# Minibinder variants against acireductone dioxygenase

The target is acireductone dioxygenase (Fe(2+)-requiring).

Target sequence: MQLAWIDPQPDYPALDVAHLRSVGVTYEQLELADDAYQPALDALKRERGYIEQDVIALAPETDNLDAICAKFADEHLHTDDEVRFVLAGEGIFDIRDDADRWMRVTVEAGDLIVVPKDRHHRFFLTDSKQIRCVRLFQDSAGWVPHYR

Starting binder sequence: MSEREVAREVYELVREFVEAGGSEEPVELDLPDYTFPIRISMYLPDPEHYRVEIKGLGLETTLPKMSVEESIYRALKMALRGLGLAHLLEEVLQ

Here is the predicted structure of the unmutated complex.
């Protein structure tokens, strides 16, 4: 995982995992080998009520890739947590902190990230245009973006 | 096709597949005019699971076999969520 401010200013604080966690973002690195991550995901599902899951796999050959990416790229929030565990590839989460500053979080294989409900964010692929991740969902009537 | 018509077609695919006990050969529903072209595919990856894929959205899930009613509910829920139609879940199950 890599962290950076977008458009940093001299008065911006240091950006680290503690700053992410101060705004409710969860980050953990889990072991991929032999599915060693699965017990931690199962615990998270029980502890936080993430009872549904699927997998999204995006690659340069994905038929509707540009249309899919466009939906993620606009700044939005959800009323449920956004839970992603990266199985392969990488991705970019831009997340607003409490001072409305952009934190850029580049996640890679083994990274678990939770963007808490009601937190504005956006997502991009890197130049590789490759990610495969597990998505976890709460038992709600669907995951709905609210654009800013 | 309206959102309700799409959700009904997805329900029919899921219901028919699960009630038949599934098959290793994929059963597919093409939605060429939905926002952009997609295909929903269901098959048995093994005797104990159902697989649901939404080609054109890069979405996939594997569900354990459960009761017919619970399997339909969970598979339909996953497919409709992937399509942004989860709000129609209870309506199509009436």
């Amino acid at each position: 995982m890599q962290l950076a401010w977008i458009d940093p200013q001299p008065d911006y604080p240091a950006l680290d995992v503690a700053h992410l966690r101060s705004v409710g973002v969860t980050y953990e690195q889990l072991e991929l080998a032999d599915d060693a991550y699965q017990p931690a995901l199962d615990a998270l599902k029980r502890e936080r009520g993430y009872i549904e899951q699927d997998v999204i796999a995006l690659a340069p050959e994905t038929d509707n890739l540009d249309a899919i990416c466009a939906k993620f790229a606009d700044e939005h929030l959800h009323t449920d947590d956004e839970v992603r565990f990266v199985l392969a590839g990488e991705g970019i989460f831009d997340i607003r902190d409490d001072a409305d500053r952009w934190m850029r979080v580049t996640v890679e294989a083994g990274d678990l990230i939770v963007v808490p409900k009601d937190r504005h964010h956006r997502f991009f692929l890197t130049d590789s245009k490759q990610i495969r991740c597990v998505r976890l969902f709460q038992d709600s009537a669907g995951w709905v973006p609210h654009y800013r | 096709m309206s959102e309700r018509e799409v959700a009904r077609e997805v329900y029919e695919l899921v219901r028919e597949f699960v009630e038949a006990g599934g098959s290793e050969e994929p059963v597919e529903l093409d939605l060429p005019d939905y926002t952009f072209p997609i295909r929903i595919s269901m098959y048995l990856p093994d005797p104990e699971h159902y697989r649901v894929e939404i080609k054109g959205l890069g979405l996939e899930t594997t569900l354990p076999k459960m009761s017919v009613e619970e399997s339909i509910y969970r598979a339909l829920k996953m497919a409709l969520r992937g399509l942004g139609l989860a709000h129609l879940l209870e309506e199509v199950l009436q």

Every structure and every effect on binding described here is computed rather than measured.

## Met78→Ile

Relative to the starting binder, is the Met78→Ile design predicted to bind more tightly or more loosely? More loosely, so the start remains the working design.

Met78, in the binder's second helix, rests against the target's Glu52 and Gln53. With isoleucine there, the complex cannot be modelled reliably, leaving no new contacts to compare. A shorter side chain that branches near the backbone may fail to reach the surface that flexible methionine covers.

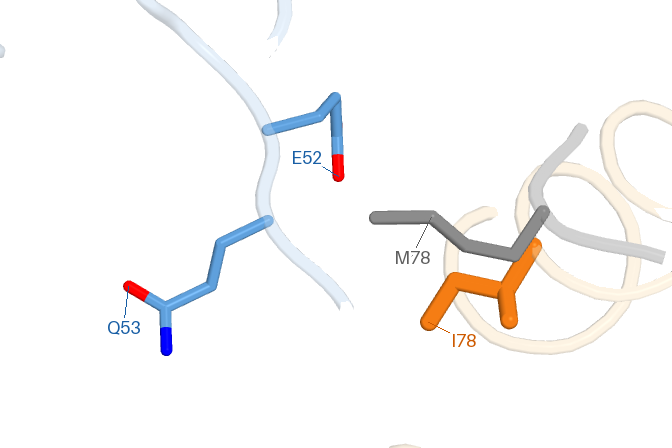
Met78→Ile beside target Glu52 and Gln53, with the old side chain in gray, the new one in orange and the target's residues in blue. Only one of the repeated predictions is pictured each time, with dashes for its possible hydrogen bonds; the description keeps to bonds found in a majority of the models.

## Met78→Trp

Does Met78→Trp raise predicted binding? It does, and this becomes the working design.

Where methionine met target Glu52 and Gln53, tryptophan lies against target Asp54 and forms a hydrogen bond with it. The indole ring offers both a broad surface and an NH donor, which probably suits this acidic stretch of strand. The gain comes even though binder Lys77 loses its salt bridge to target Glu52.

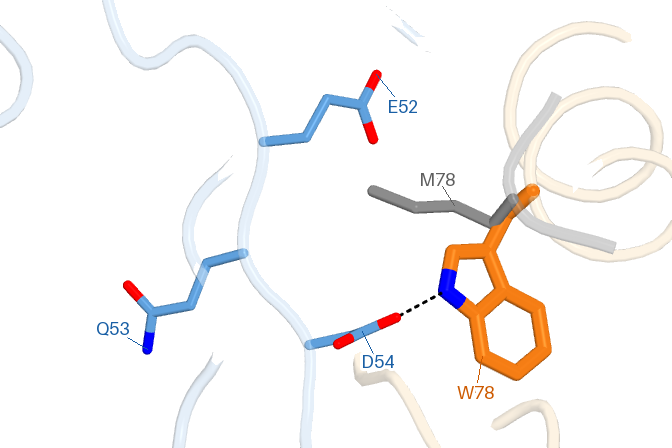
Met78→Trp with target Glu52, Gln53 and Asp54.

## Thr35→Glu and Leu57→Met

Is the design with Thr35→Glu and Leu57→Met expected to be a stronger or weaker binder than the working design? Much stronger, and both replacements are carried forward.

Both positions lie in binder loops. Thr35 has no lasting contact with the target, whereas the negatively charged Glu35 forms a salt bridge with target Lys71. Leu57 sits against target Ile68, while Met57 only grazes target Ile56, Leu58 and Ile68. Binder Arg81 also loses contact with target Phe137. The new charge pair is the most visible explanation, but neither replacement is tested alone, so the credit cannot be assigned.

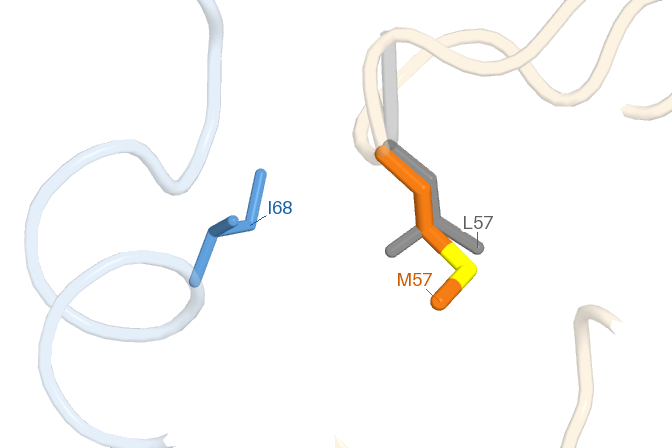
Leu57→Met near target Ile68.

## Gly58→Leu and Thr61→His

Compared with the working design, do Gly58→Leu and Thr61→His make modelled binding tighter or looser? Far looser, and neither is kept.

Both residues belong to the binder's fourth strand, which pairs with a target strand. Gly58 shares a backbone hydrogen bond with target Ala57. Thr61 hydrogen-bonds to the backbone of target Gln53 and touches target Asp54. The new design yields no trustworthy bound structure. Larger side chains may crowd the paired strands, though either replacement could be responsible.

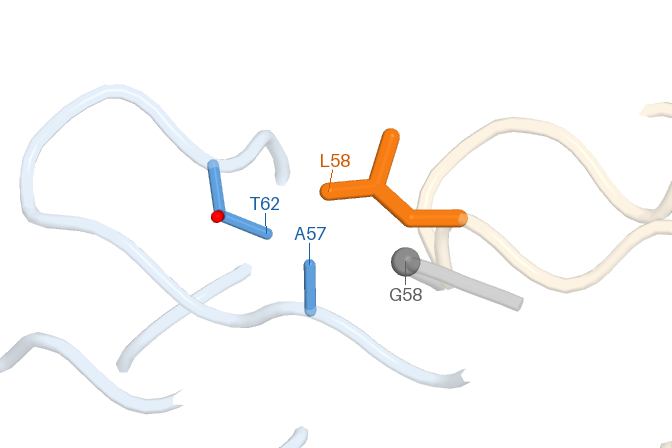
Gly58→Leu with target Ala57 and Thr62.

## Gly58→Trp and Glu60→Phe

Do Gly58→Trp and Glu60→Phe raise computed affinity? They don't; they lower it sharply, and the working design stands.

Along the strand from Gly58 and its bond to target Ala57, binder Glu60 lies against target Val55, pairs with its backbone and forms a salt bridge with target Arg132. Phenylalanine cannot supply that charge, and tryptophan adds great bulk where there was no side chain. Either could upset the pairing, but the new complex is too uncertain to show how.

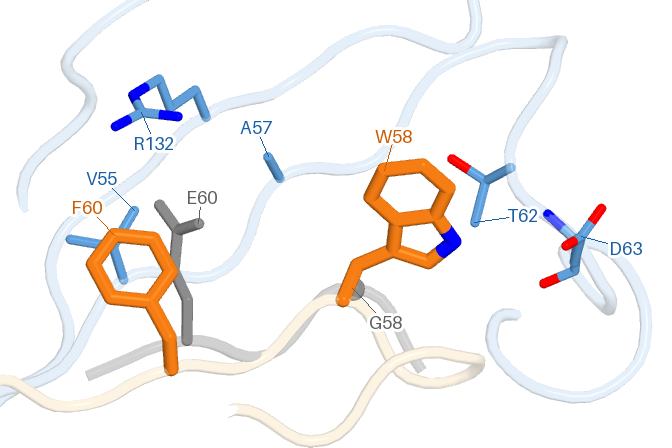
Gly58→Trp and Glu60→Phe with target Val55, Ala57, Thr62, Asp63 and Arg132.

## Phe36→Tyr

Is the Phe36→Tyr design a stronger or weaker binder in the predictions? Neither; it is about on par with the working design, which keeps Phe36.

Either ring at this loop position leans on target Asn64 and Ala67, and the added hydroxyl finds no hydrogen-bond partner on the target. Binder Arg81 picks up contacts with target Glu52 and Phe137, without evident benefit. The aromatic ring common to both residues seems to do the work here.

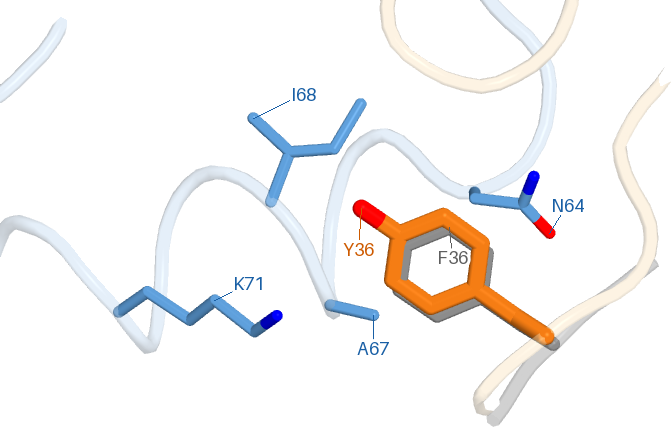
Phe36→Tyr with target Asn64, Ala67, Ile68 and Lys71.

## Trp78→Tyr

Relative to the working design, is Trp78→Tyr predicted to give a tighter or a looser binder? Looser, so Trp78 stays.

Like tryptophan, tyrosine touches target Asp54 and hydrogen-bonds to it, and binder Arg81 regains contact with target Phe137. The contacts therefore do not explain the decline. The larger indole may simply fit this surface better.

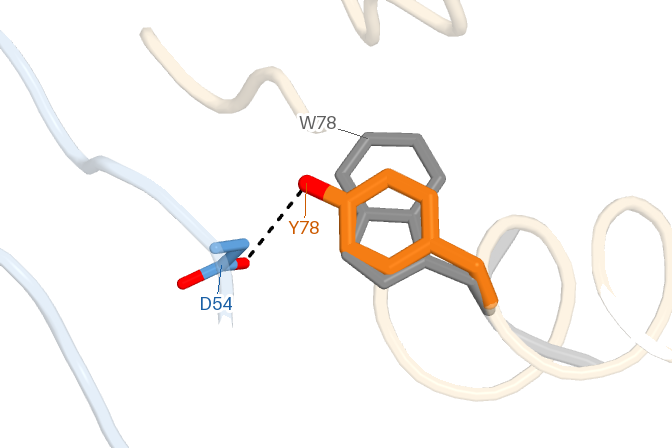
Trp78→Tyr beside target Asp54.

## Leu59→Phe and Trp78→His

Does combining Leu59→Phe with Trp78→His raise expected binding? It doesn't; it lowers it greatly, and both are dropped.

Leu59, in the binder's fourth strand, makes a hydrophobic contact with target Ile56, while Trp78 engages target Asp54. No dependable placement emerges for the new design. Histidine can donate a hydrogen bond but covers less surface than tryptophan, and phenylalanine is bulkier than leucine, so the fit may suffer at both sites.

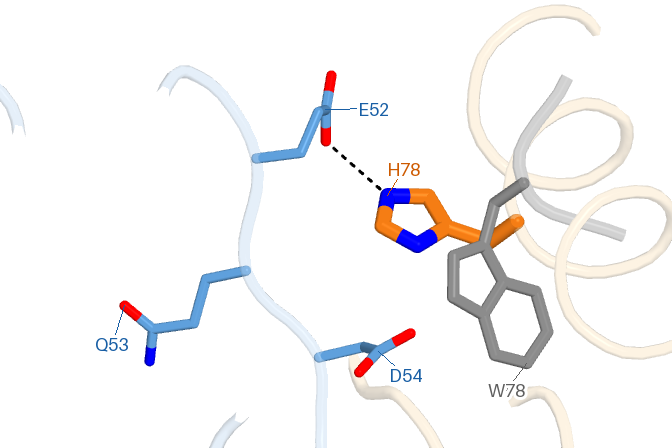
Trp78→His with target Glu52, Gln53 and Asp54.

## Lys77→Arg

Is the Lys77→Arg design modelled as a stronger or weaker binder than the working design? Stronger, and it takes over as the working design.

Just before the replacement, Lys77 in the second helix forms salt bridges with target Glu52 and Asp139. Arginine keeps the bridge to Glu52, gives up the one to Asp139 and settles against target Ser140. Nearby, binder Trp78 gains contact with target Glu52, and binder Arg81 with target Phe137. The longer side chain, with its flat, positively charged tip, may help this part of the helix sit more snugly.

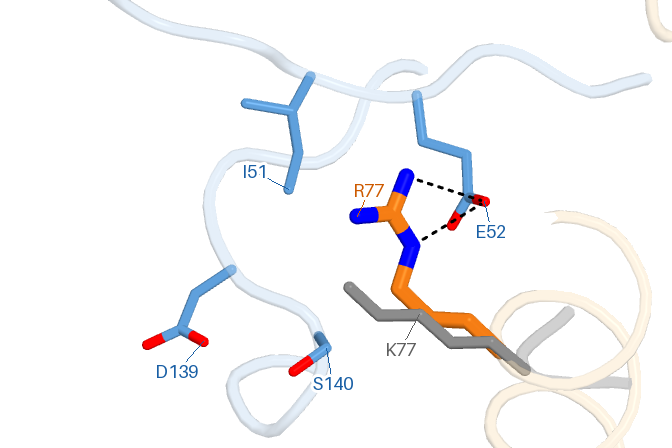
Lys77→Arg with target Ile51, Glu52, Asp139 and Ser140.

## Arg81→Gly

Does Arg81→Gly raise predicted affinity? It doesn't; it lowers it, and Arg81 is retained.

From the second helix, Arg81 forms a salt bridge with target Glu52, lies along target Phe137 and Ser140, and hydrogen-bonds to the target backbone at Asp139 and Ser140. Glycine merely brushes target Ser140 and Ala141, and binder Trp78 loses touch with target Glu52. Binder Arg77 adds a salt bridge to target Asp139 and a contact with target Ala141, apparently too little to compensate. Glycine may also destabilize the helix.

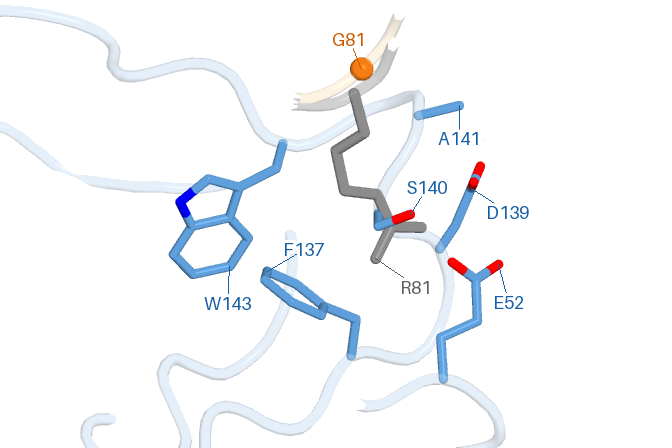
Arg81→Gly with target Glu52, Phe137, Asp139, Ser140, Ala141 and Trp143.

## Leu59→Phe

Against the working design, is computed binding tighter or looser with Leu59→Phe alone? Looser, so leucine remains.

Phenylalanine preserves leucine's contact with target Ile56 and also reaches target Arg135, while binder Arg74 gains a salt bridge to target Glu52. However, binder Thr61 loses contact with target Asp54, and binder Arg81 no longer nestles against target Ser140. Making room for the ring may shift other parts of the interface, costing more than the new contacts return.

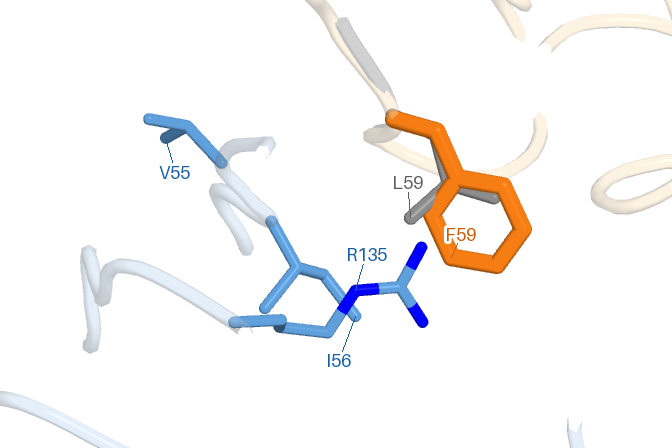
Leu59→Phe with target Val55, Ile56 and Arg135.

## Pro37→Leu

Is the Pro37→Leu design expected to be a stronger or weaker binder? Far weaker than the working design, and it is set aside.

The backbone of Pro37 hydrogen-bonds to target Asn64, whereas leucine holds no consistent contact. In the same binder loop, Glu35 loses its salt bridge to target Lys71 and Phe36 parts from target Ala67. Farther off, binder Trp78 loses contact with target Glu52. Proline restricts the backbone, so it plausibly holds this loop in a shape that presents its neighbours to the target.

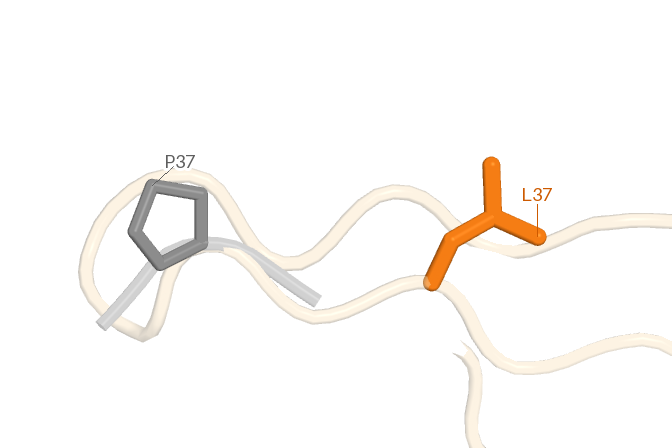
Pro37→Leu, with the old binder superimposed on the new pose and no target residue near enough to draw.

## Gly58→Glu and Trp78→Met

Relative to the working design, do Gly58→Glu and Trp78→Met give tighter or looser predicted binding? Much looser, and neither is carried forward.

Glu58 keeps the backbone bond to target Ala57 and adds contacts with target Leu58 and Thr62, but binder Pro37 loses its bond to target Asn64. Met78 still touches target Glu52 and Asp54, without tryptophan's hydrogen bond. A side chain at binder position 58 may disturb the nearby loop contacts, and methionine has already fared worse than tryptophan at 78. Their shares of this loss cannot be separated.

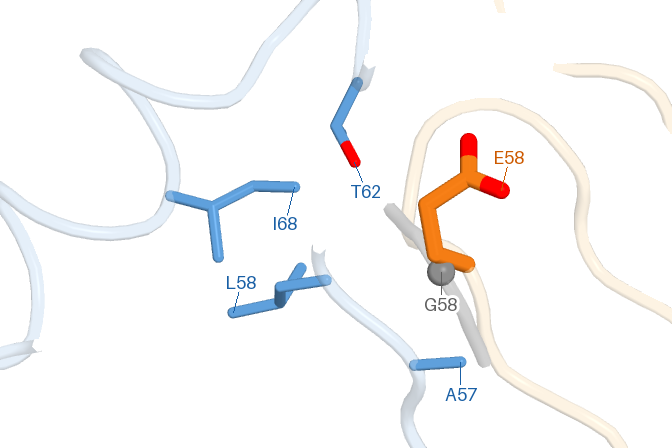
Gly58→Glu with target Ala57, Leu58, Thr62 and Ile68.

## Leu59→Trp and Trp78→Asn

Do Leu59→Trp and Trp78→Asn raise modelled binding? They don't; they lower it, leaving the working design unchanged.

Trp59 maintains the contact with target Ile56 and takes over Trp78's contact and hydrogen bond with target Asp54. Asn78 hydrogen-bonds to target Glu52 but lacks the ring's broad surface. Binder Arg74 gains links to target Ile51 and Glu52, and binder Arg77 presses against the latter, while binder Arg81 loses its salt bridge there and its close fit with target Ser140. The rearranged network apparently falls short of the one it replaces.

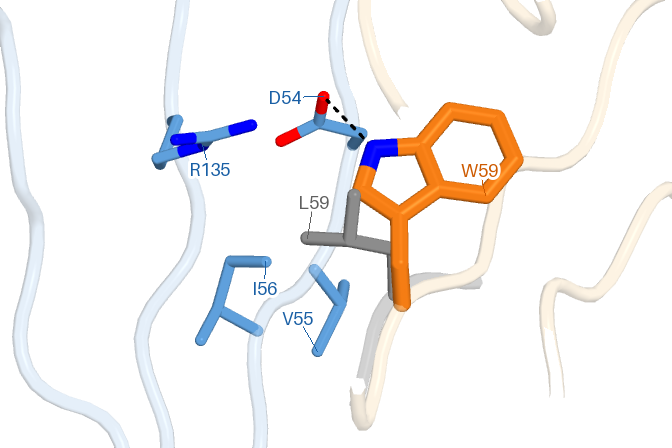
Leu59→Trp with target Asp54, Val55, Ile56 and Arg135.

## Thr61→Leu and Arg81→Leu

Is the design with Thr61→Leu and Arg81→Leu predicted to be a stronger or weaker binder than the working design? Weaker, so neither is adopted.

Leu61 lacks threonine's hydrogen bond to the target backbone and only skims target Glu52, Gln53 and Asp54. Leu81 touches target Phe137, Ser140 and Trp143 but cannot reproduce arginine's salt bridge or hydrogen bonds. Target Glu52 gains a bridge to binder Arg74 and loses contact with binder Trp78. Lost polar bonds are a likely cause, at either position or both.

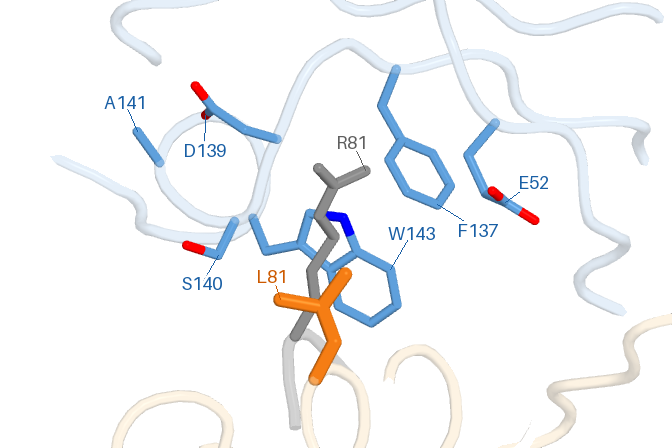
Arg81→Leu with target Glu52, Phe137, Asp139, Ser140, Ala141 and Trp143.

## What the predictions favor

The best design overall carries Thr35→Glu, Leu57→Met, Lys77→Arg and Met78→Trp, and is predicted to bind far better than the start.

Final binder sequence: MSEREVAREVYELVREFVEAGGSEEPVELDLPDYEFPIRISMYLPDPEHYRVEIKGMGLETTLPKMSVEESIYRALRWALRGLGLAHLLEEVLQ

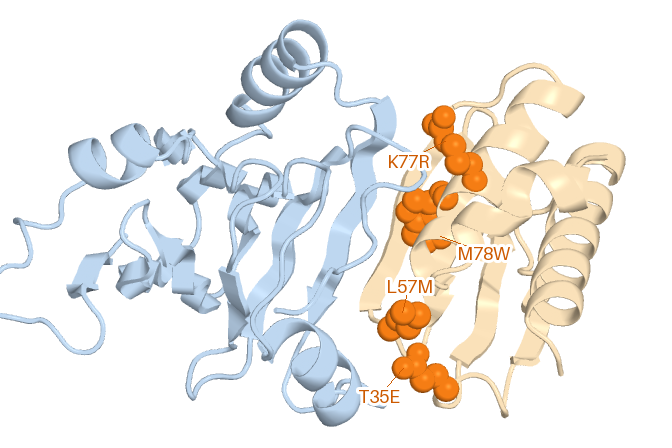
The whole final complex, with the target in pale blue, the binder in pale orange and the side chains that differ from the start as orange spheres.

The predictions favor a binder strand paired with the target from Gln53 to Ala57. On the binder, that means glycine at 58, leucine at 59 against target Ile56, glutamate at 60 facing target Arg132, and a small hydrogen-bonding threonine at 61. The evidence for 58, 60 and 61 comes only from combined replacements.

In the binder's second helix, they favor tryptophan at 78, a large ring that can hydrogen-bond to target Asp54, and arginines at 77 and 81 to meet target Glu52 and the loop around target Ser140. In the binder's loops, they favor proline at 37, phenylalanine or tyrosine at 36, and an acidic residue at 35 opposite target Lys71, the last tested only alongside Met57.

The changes to avoid, by these predictions, are added bulk along the pairing strand, smaller side chains at 78, loss of arginine's polar reach at 81, and removal of the loop's proline.